# Mutating a nanobody against a Rhodococcus transcriptional regulator

The target was a helix-turn-helix transcriptional regulator from Rhodococcus.

Target sequence, possibly a single domain of the protein: MAADNIRMTPAVQAVLTLLLRHPEKEIYGYRVMDALGYSSGKTYRILARLTGANWLVRHDPGVDSVSGKPRVTYSIAPAARTTIKAALADARERERRGSRFRAHGPRLPPSIE

Starting nanobody (VHH), numbered sequentially along the chain: QLQLQESGPGLVKPSETLSLTCTVSGGSIRDYRYSWGWIRQPPGKGLEWIGHIDLLGLPEYNPSLENRVTISVDTSKNQFSLKLSSVTAADTAVYYCARGDAASPDLSGIDYRGQGTLVTVSS

Folding the sequences together gives this model.
């Protein structure tokens, strides 16, 4: 089975970065949407694509009868964690290299003066 | 020209709650690449990581403090906060707010911090 070629667009990087900080947690899709300020269509297309590539696990424990809100959550697939970290690191390194004349110029100092 | 500025009372009585706010200017707290957190330095001691929080509102705390600490974010005000309950004299320290790399959530990921504010716990 050929591995999916996940294009590491800025939006895909954002979703994975948020989820990877909490790799053991199940995160509601609407929290990702709200955190990033994306439309629901954009958010759930990304989540569905990453789930289809087995980078995320979709959890559907049922509907919350009290709130009526969807209870579907997503988490980093344990088997994909290393692949995702490597893909993010590579994407961030390409962005750093793409601004290398800025990398040789002034940088924001580690402290505020 | 990112700036992080701590604000809050400099004196807190024992058993009360220490409460600080960090105001972010020259940058956006909604930047997903970063986490936002607090460190402190007790007199004559090294830096101690307190915790941080990301845009999902999911915090990570130093295990030694986790039962007393709450960090929260207010994206509409471009601010984040620290509450540390049940303080004692051992909590006297210079408190700094800090920005870190969201992929490296401990002290090693901090790339920016405020000037710091001394909080003294004293009766």
């Amino acid at each position: 089975m050929a591995a999916d070629n996940i294009r590491m667009t800025p939006a895909v990087q954002a979703v994975l970065t948020l989820l990877l900080r909490h790799p053991e947690k199940e995160i509601y899709g609407y929290r990702v949407m709200d955190a990033l300020g994306y439309s629901s269509g954009k958010t759930y297309r990304i989540l569905a694509r990453l789930t289809g590539a087995n980078w995320l696990v979709r959890h559907d424990p049922g509907v919350d009868s009290v709130s009526g809100k969807p209870r579907v959550t997503y988490s980093i697939a344990p088997a994909a964690r290393t692949t995702i970290k490597a893909a993010l690191a590579d994407a961030r390194e390409r962005e750093r290299r793409g601004s290398r004349f800025r990398a040789h110029g002034p940088r924001l100092p580690p402290s505020i003066e | 020209q990112l700036q992080l500025q701590e604000s809050g009372p400099g004196l807190v009585k024992p058993s009360e709650t220490l409460s600080l706010t960090c105001t972010v200017s020259g940058g956006s707290i909604r930047d997903y690449r970063y986490s936002w957190g607090w460190i402190r330095q007790p007199p004559g001691k090294g830096l101690e990581w307190i915790g941080h929080i990301d845009l999902l509102g999911l915090p990570e705390y130093n295990p030694s403090l986790e039962n007393r600490v709450t960090i929260s974010v207010d994206t509409s005000k471009n601010q984040f906060s620290l509450k540390l309950s049940s303080v004692t004299a051992a909590d006297t320290a210079v408190y700094y707010c800090a920005r870190g790399d969201a992929a490296s959530p401990d002290l090693s990921g901090i790339d920016y911090r405020g000037q710091g504010t001394l909080v003294t716990v004293s009766s």

Every structure and every effect on binding described here came from computational prediction, and none was measured.

## 1. L56V

The L56V mutation, in CDR2 of the nanobody, was predicted to be harmful. L56 had nestled against target residues L18, I27, R31 and V32, with a backbone hydrogen bond to R31, but the mutant could not be placed with confidence. Valine is shorter and branches nearer the backbone, so it probably fitted this largely nonpolar patch less well. The starting design remained the template, the best design so far and the basis of the next mutant.

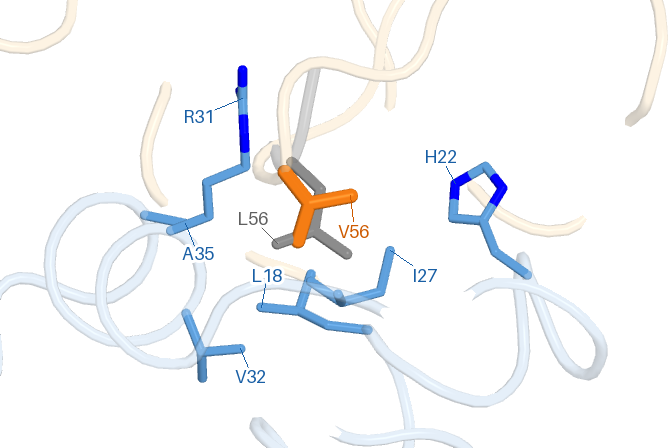
L56V near target L18, I27, R31 and V32, with the old side chain in gray, the new one in orange and target residues in blue. Throughout, dashed lines are the polar contacts of just the one model drawn; the text follows the consensus of the predictions, so the two can differ.

## 2. Y32F

With Y32F in CDR1, predicted binding was weaker, and the template was kept. Y32 had rested on A14 and T17 of a target helix, whereas the mutant had no reliable binding position. Phenylalanine lacks only the hydroxyl of tyrosine, which had no modelled hydrogen bond to the target, so the contacts did not explain the loss.

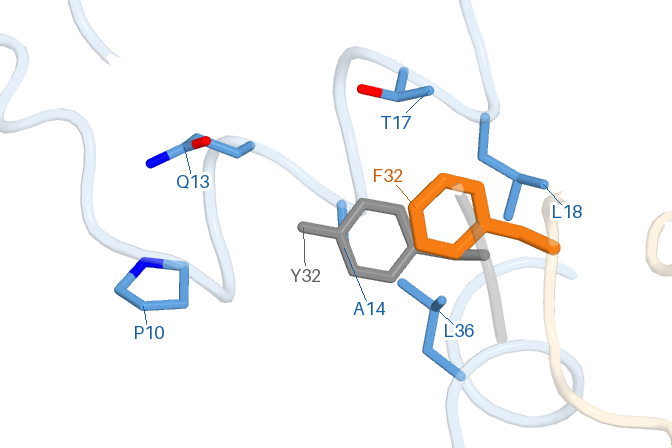
Y32F beside target Q13, A14, T17 and L18.

## 3. L58D

The CDR2 mutant L58D came out behind in the prediction and was set aside. L58 had leaned on H22 in a target loop, and with aspartate the nanobody's placement became uncertain. A short, charged side chain is costly to bury and was probably a poor cover for the histidine ring.

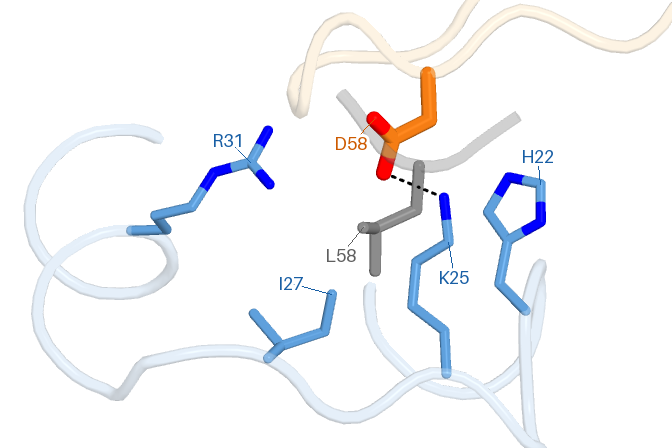
L58D with target H22, K25, I27 and R31.

## 4. L58N

The modelled interface also deteriorated with L58N, so leucine stayed. No dependable arrangement replaced the old packing on target H22. Asparagine resembles aspartate but is neutral, which suggested that lost nonpolar surface, and not charge alone, lay behind both results.

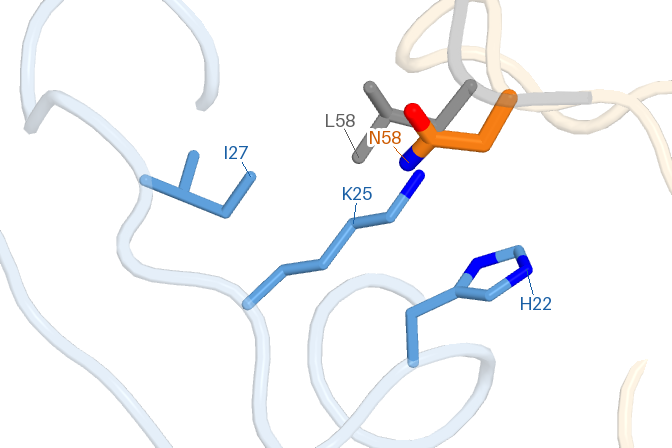
L58N next to target H22, K25 and I27.

## 5. L58F

L58F was predicted to be helpful. Where leucine had touched only H22, phenylalanine also reached K25 and I27 in the same target loop. Its broad ring plausibly suited a surface made of a histidine ring, the hydrocarbon stem of a lysine and an isoleucine. This mutant became the template.

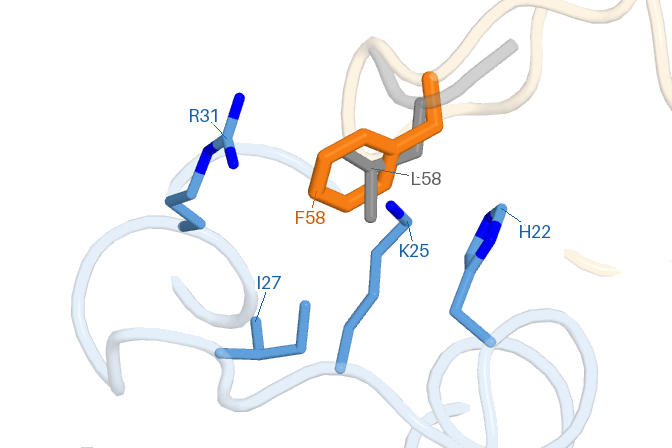
L58F alongside target H22, K25, I27 and R31.

## 6. Y32M

Y32M weakened predicted binding and was not retained. In the new template, Y32 lay along Q13, A14, T17 and L18 of the target helix, while the methionine mutant could not be positioned reliably. Methionine is unbranched and flexible, and may have offered the helix a less definite shape to rest against.

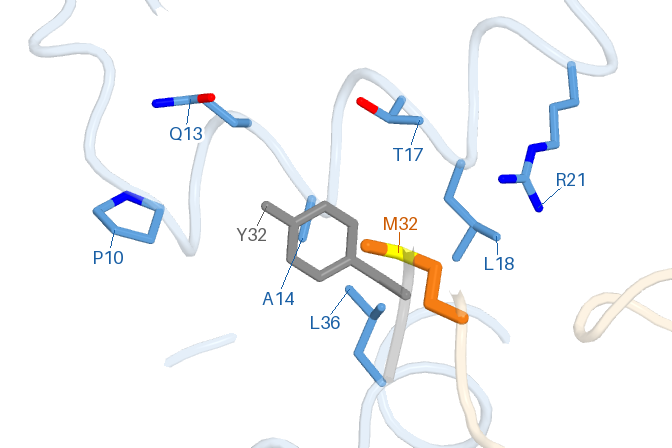
Y32M near target Q13, A14, T17 and L18.

## 7. A103L

In CDR3, A103L improved the modelled interface. Alanine had only grazed target R21, whereas leucine packed against target T17. The nanobody also shifted: its D54 gained packing on target R21 and its D101 formed a salt bridge with target R92, while its Y32 lost contact with target L18. The benefit could have come from the longer side chain, the repositioning or both. A103L joined L58F in the template.

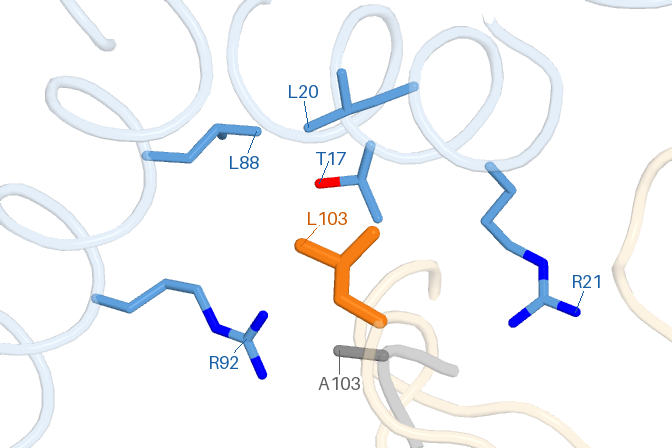
A103L among target T17, L20, R21 and R92.

## 8. L103D

Mutating the same position again, L103D came out ahead in the prediction. Aspartate traded the packing on target T17 for a salt bridge with target R21, and the nanobody moved once more. Its Y32 left target Q13, regained L18 and made a backbone hydrogen bond to R21, while its L55 met target A35. Nanobody D54 lost both its packing and its salt bridge with R21.

The positively charged arginine had thus changed acidic partners, and the new arrangement appeared to be worth more than the contacts given up. The template now carried F58 and D103.

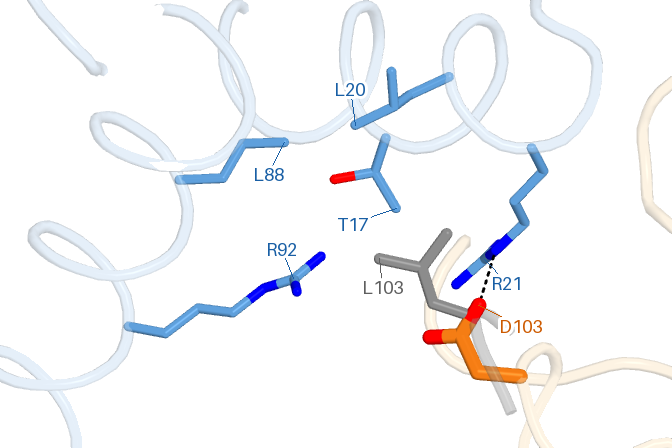
L103D with target T17, L20, R21 and R92.

## 9. F58Q

Predicted binding was much weaker with F58Q, and phenylalanine was kept. By now the ring covered target H22, K25, I27 and R31, and without it no trustworthy placement emerged. Glutamine reaches farther than aspartate or asparagine yet also fell short, supporting the inference that this site favored nonpolar bulk.

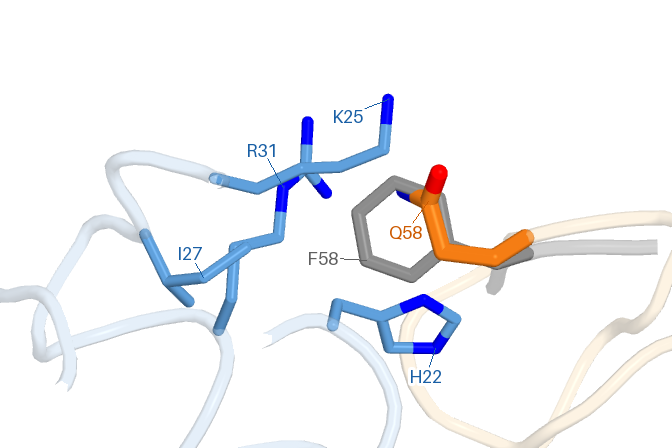
F58Q beside target H22, K25, I27 and R31.

## 10. G57E

The neighboring CDR2 mutation G57E was predicted to be harmful, leaving the template unchanged. Glycine and glutamate alike only brushed target R31, and no salt bridge formed despite the opposite charges of glutamate and arginine. The contacts gave no reason for the decline, although glycine may have allowed a loop shape that other residues adopt less easily.

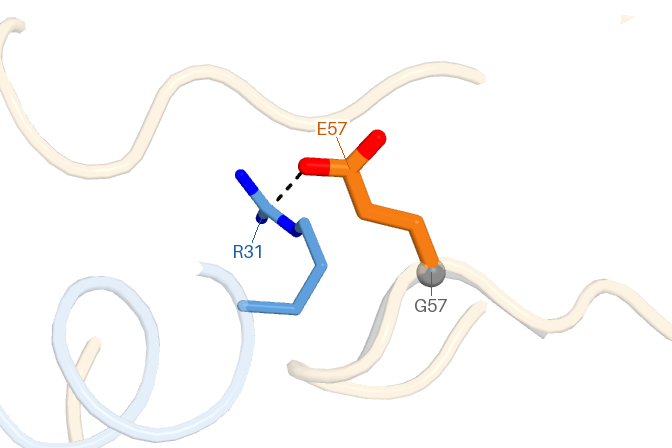
G57E and target R31.

## 11. R30M

The modelled interface deteriorated sharply with the CDR1 mutation R30M, which was dropped. R30 had hydrogen-bonded to the backbone of target D34 and lain against A35 and G37, where a helix ends. Methionine merely skimmed D34 through G37, and the nanobody shifted. Backbone carbonyls at a helix end welcome hydrogen bond donors and positive charge, and methionine's lack of both probably mattered.

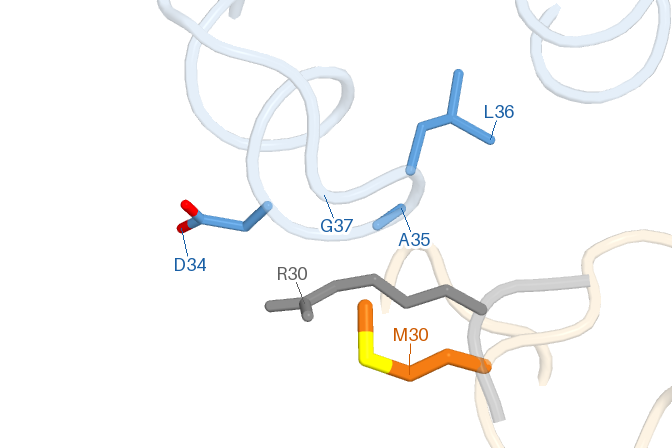
R30M near target D34, A35, L36 and G37.

## 12. L56W

L56W came out far behind the template in the prediction and was not adopted. Tryptophan kept all of leucine's partners, added packing on target L19, H22 and A35, and hydrogen-bonded to the backbone of target L18. Only the packing of nanobody R30 on target A35 was lost, so the contacts hardly explained so large a drop. The bulky ring may have crowded the site, since touching more residues need not mean fitting better.

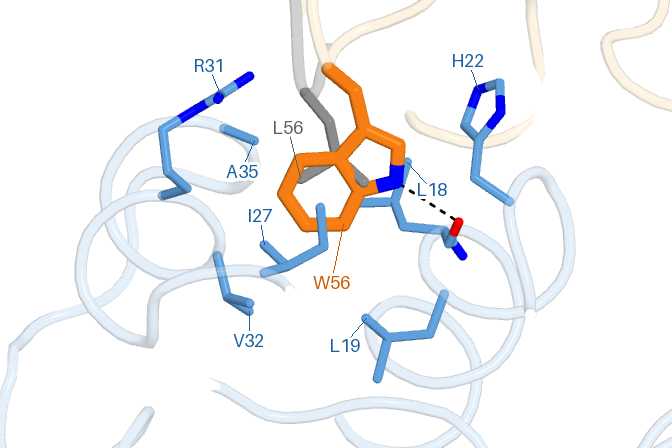
L56W among target L18, L19, H22, I27, R31, V32 and A35.

## 13. Y32L

Y32L was predicted to be harmless, with no clear gain. Leucine preserved the packing on target A14 and L18 and the backbone hydrogen bond to R21, but lost T17. Elsewhere, nanobody R30 gained a hydrogen bond to the backbone of target A35, and nanobody A102 lost contact with target R21. These changes may have balanced out, and in this template neither ring nor hydroxyl seemed essential. Y32 stayed.

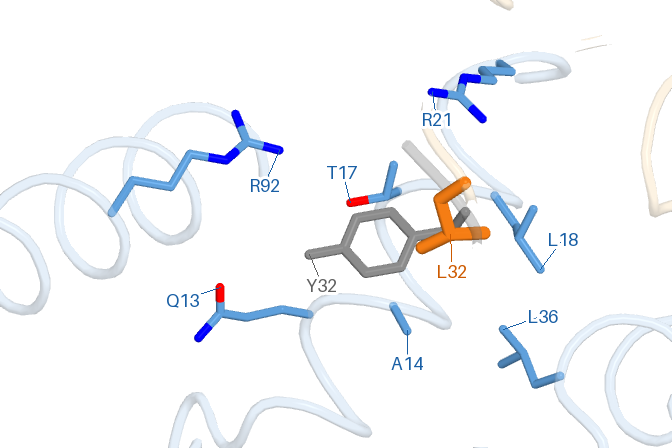
Y32L alongside target A14, T17, L18 and R21.

## 14. R30K

R30K made predicted binding far weaker, so arginine remained. Lysine kept the positive charge and the hydrogen bond to the backbone of target D34, but no longer lay against A35 and G37. Charge and that bond were apparently insufficient, pointing to a role for arginine's longer reach and flat guanidinium group.

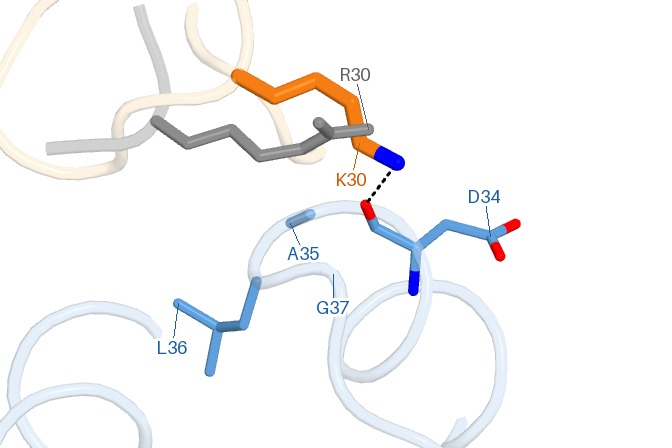
R30K with target D34, A35, L36 and G37.

## 15. R30T

R30T was predicted to be very harmful and was discarded too. Threonine made only glancing contact with target A35 and lost the bond to D34. It can donate a hydrogen bond, but was probably too short to reach the helix end as arginine had.

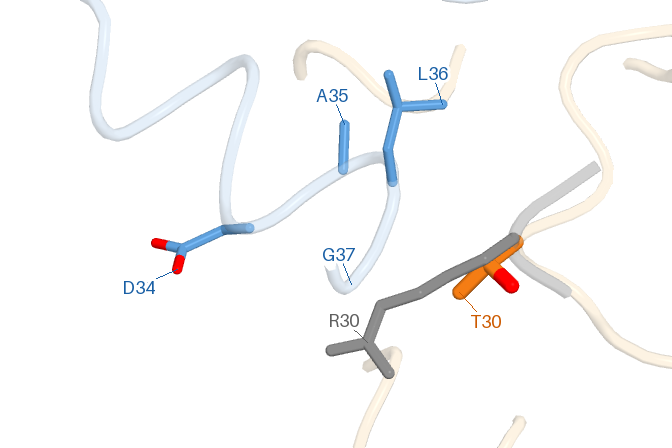
R30T beside target D34, A35, L36 and G37.

## 16. L56I

With L56I, the modelled interface deteriorated greatly, and the template kept leucine. Isoleucine still met target L18, I27 and R31, but lost V32 and the backbone hydrogen bond to R31 as the nanobody moved. Because the two side chains are isomers, shape was the likely cause. Together with the valine and tryptophan results, this suggested a site sensitive to both size and branching.

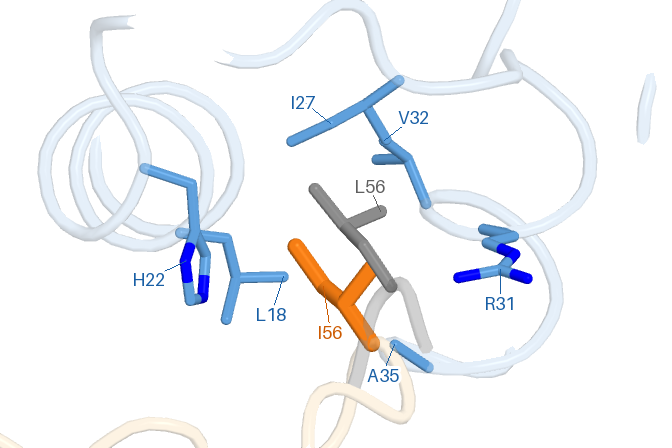
L56I next to target L18, I27, R31 and V32.

## 17. D111T

The CDR3 mutant D111T came out about level with the template in the prediction and did not replace it. Neither aspartate nor threonine had any persistent contact with the target, which probably explained why removing the charge mattered so little.

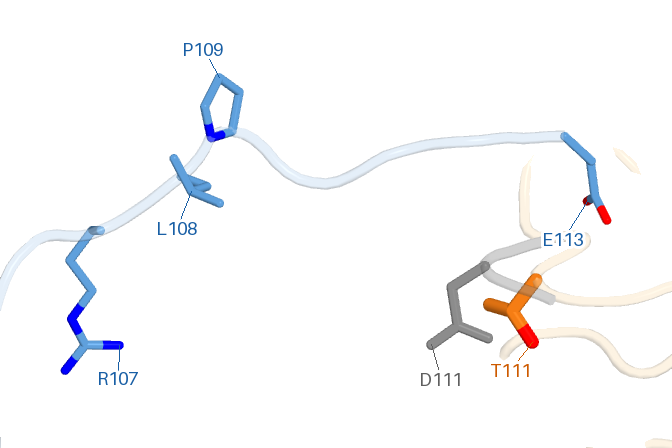
D111T shown with target R107, L108, P109 and E113.

## 18. D54L

Predicted binding became much weaker with D54L in CDR2, and aspartate was retained. D54 had hydrogen-bonded to target H22, whereas the mutant had no convincing placement. A leucine side chain cannot make that bond, so this polar contact, or its support of the loop, probably mattered even after the salt bridge with target R21 had gone.

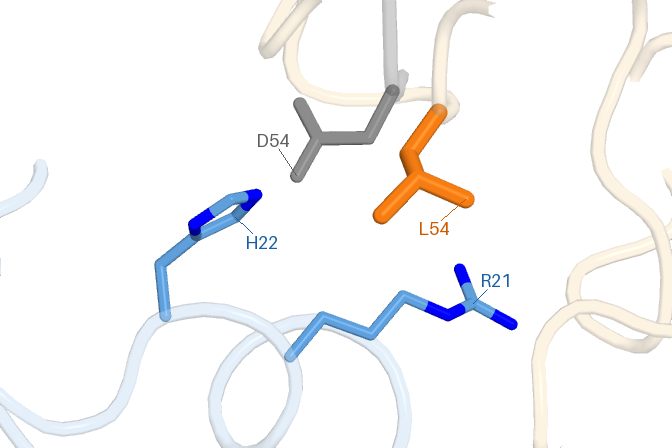
D54L near target R21 and H22.

## The resulting design and the target's preferences

The best design overall was mutant 8, which differed from the start by L58F and A103D, the latter reached by way of leucine. It came out far ahead of the starting nanobody in the prediction, with moderate confidence in its modelled interface.

Final sequence: QLQLQESGPGLVKPSETLSLTCTVSGGSIRDYRYSWGWIRQPPGKGLEWIGHIDLLGFPEYNPSLENRVTISVDTSKNQFSLKLSSVTAADTAVYYCARGDADSPDLSGIDYRGQGTLVTVSS

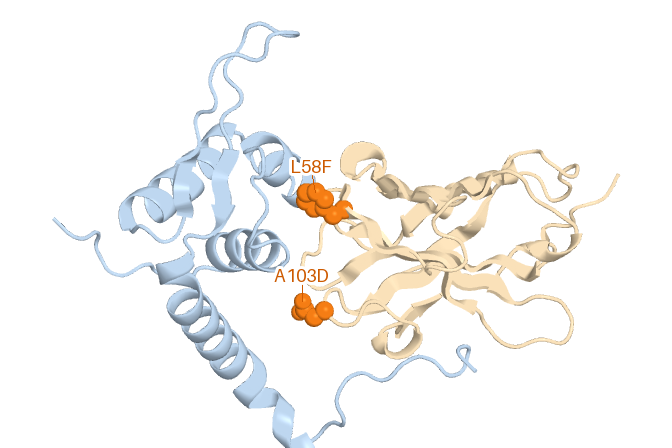
The whole final complex, with the target in pale blue, the nanobody in pale orange and side chains that differ from the start as orange spheres.

In CDR2, the predictions favored leucine at 56 against target L18, I27, R31 and V32, a phenylalanine ring at 58 over target H22, K25, I27 and R31, and aspartate at 54 to hydrogen-bond with target H22. In the other loops, they favored arginine at 30 for the target's helix end around D34 to G37, and aspartate at 103 opposite target R21. Position 32 accepted tyrosine or leucine against target A14 and L18 in the final template, although phenylalanine and methionine had fallen behind in earlier ones. Nanobody L55, A102 and framework residue T75 also touched the target, at A35, R21 and D34 respectively, but were never varied.

The predictions argued against polar side chains at 58, smaller, bulkier or differently branched ones at 56, leucine at 54, glutamate in place of G57, and every replacement tried for R30, even lysine. Overall, they favored closely fitting nonpolar side chains at 56 and 58, supported by well-placed charged ones at 30, 54 and 103.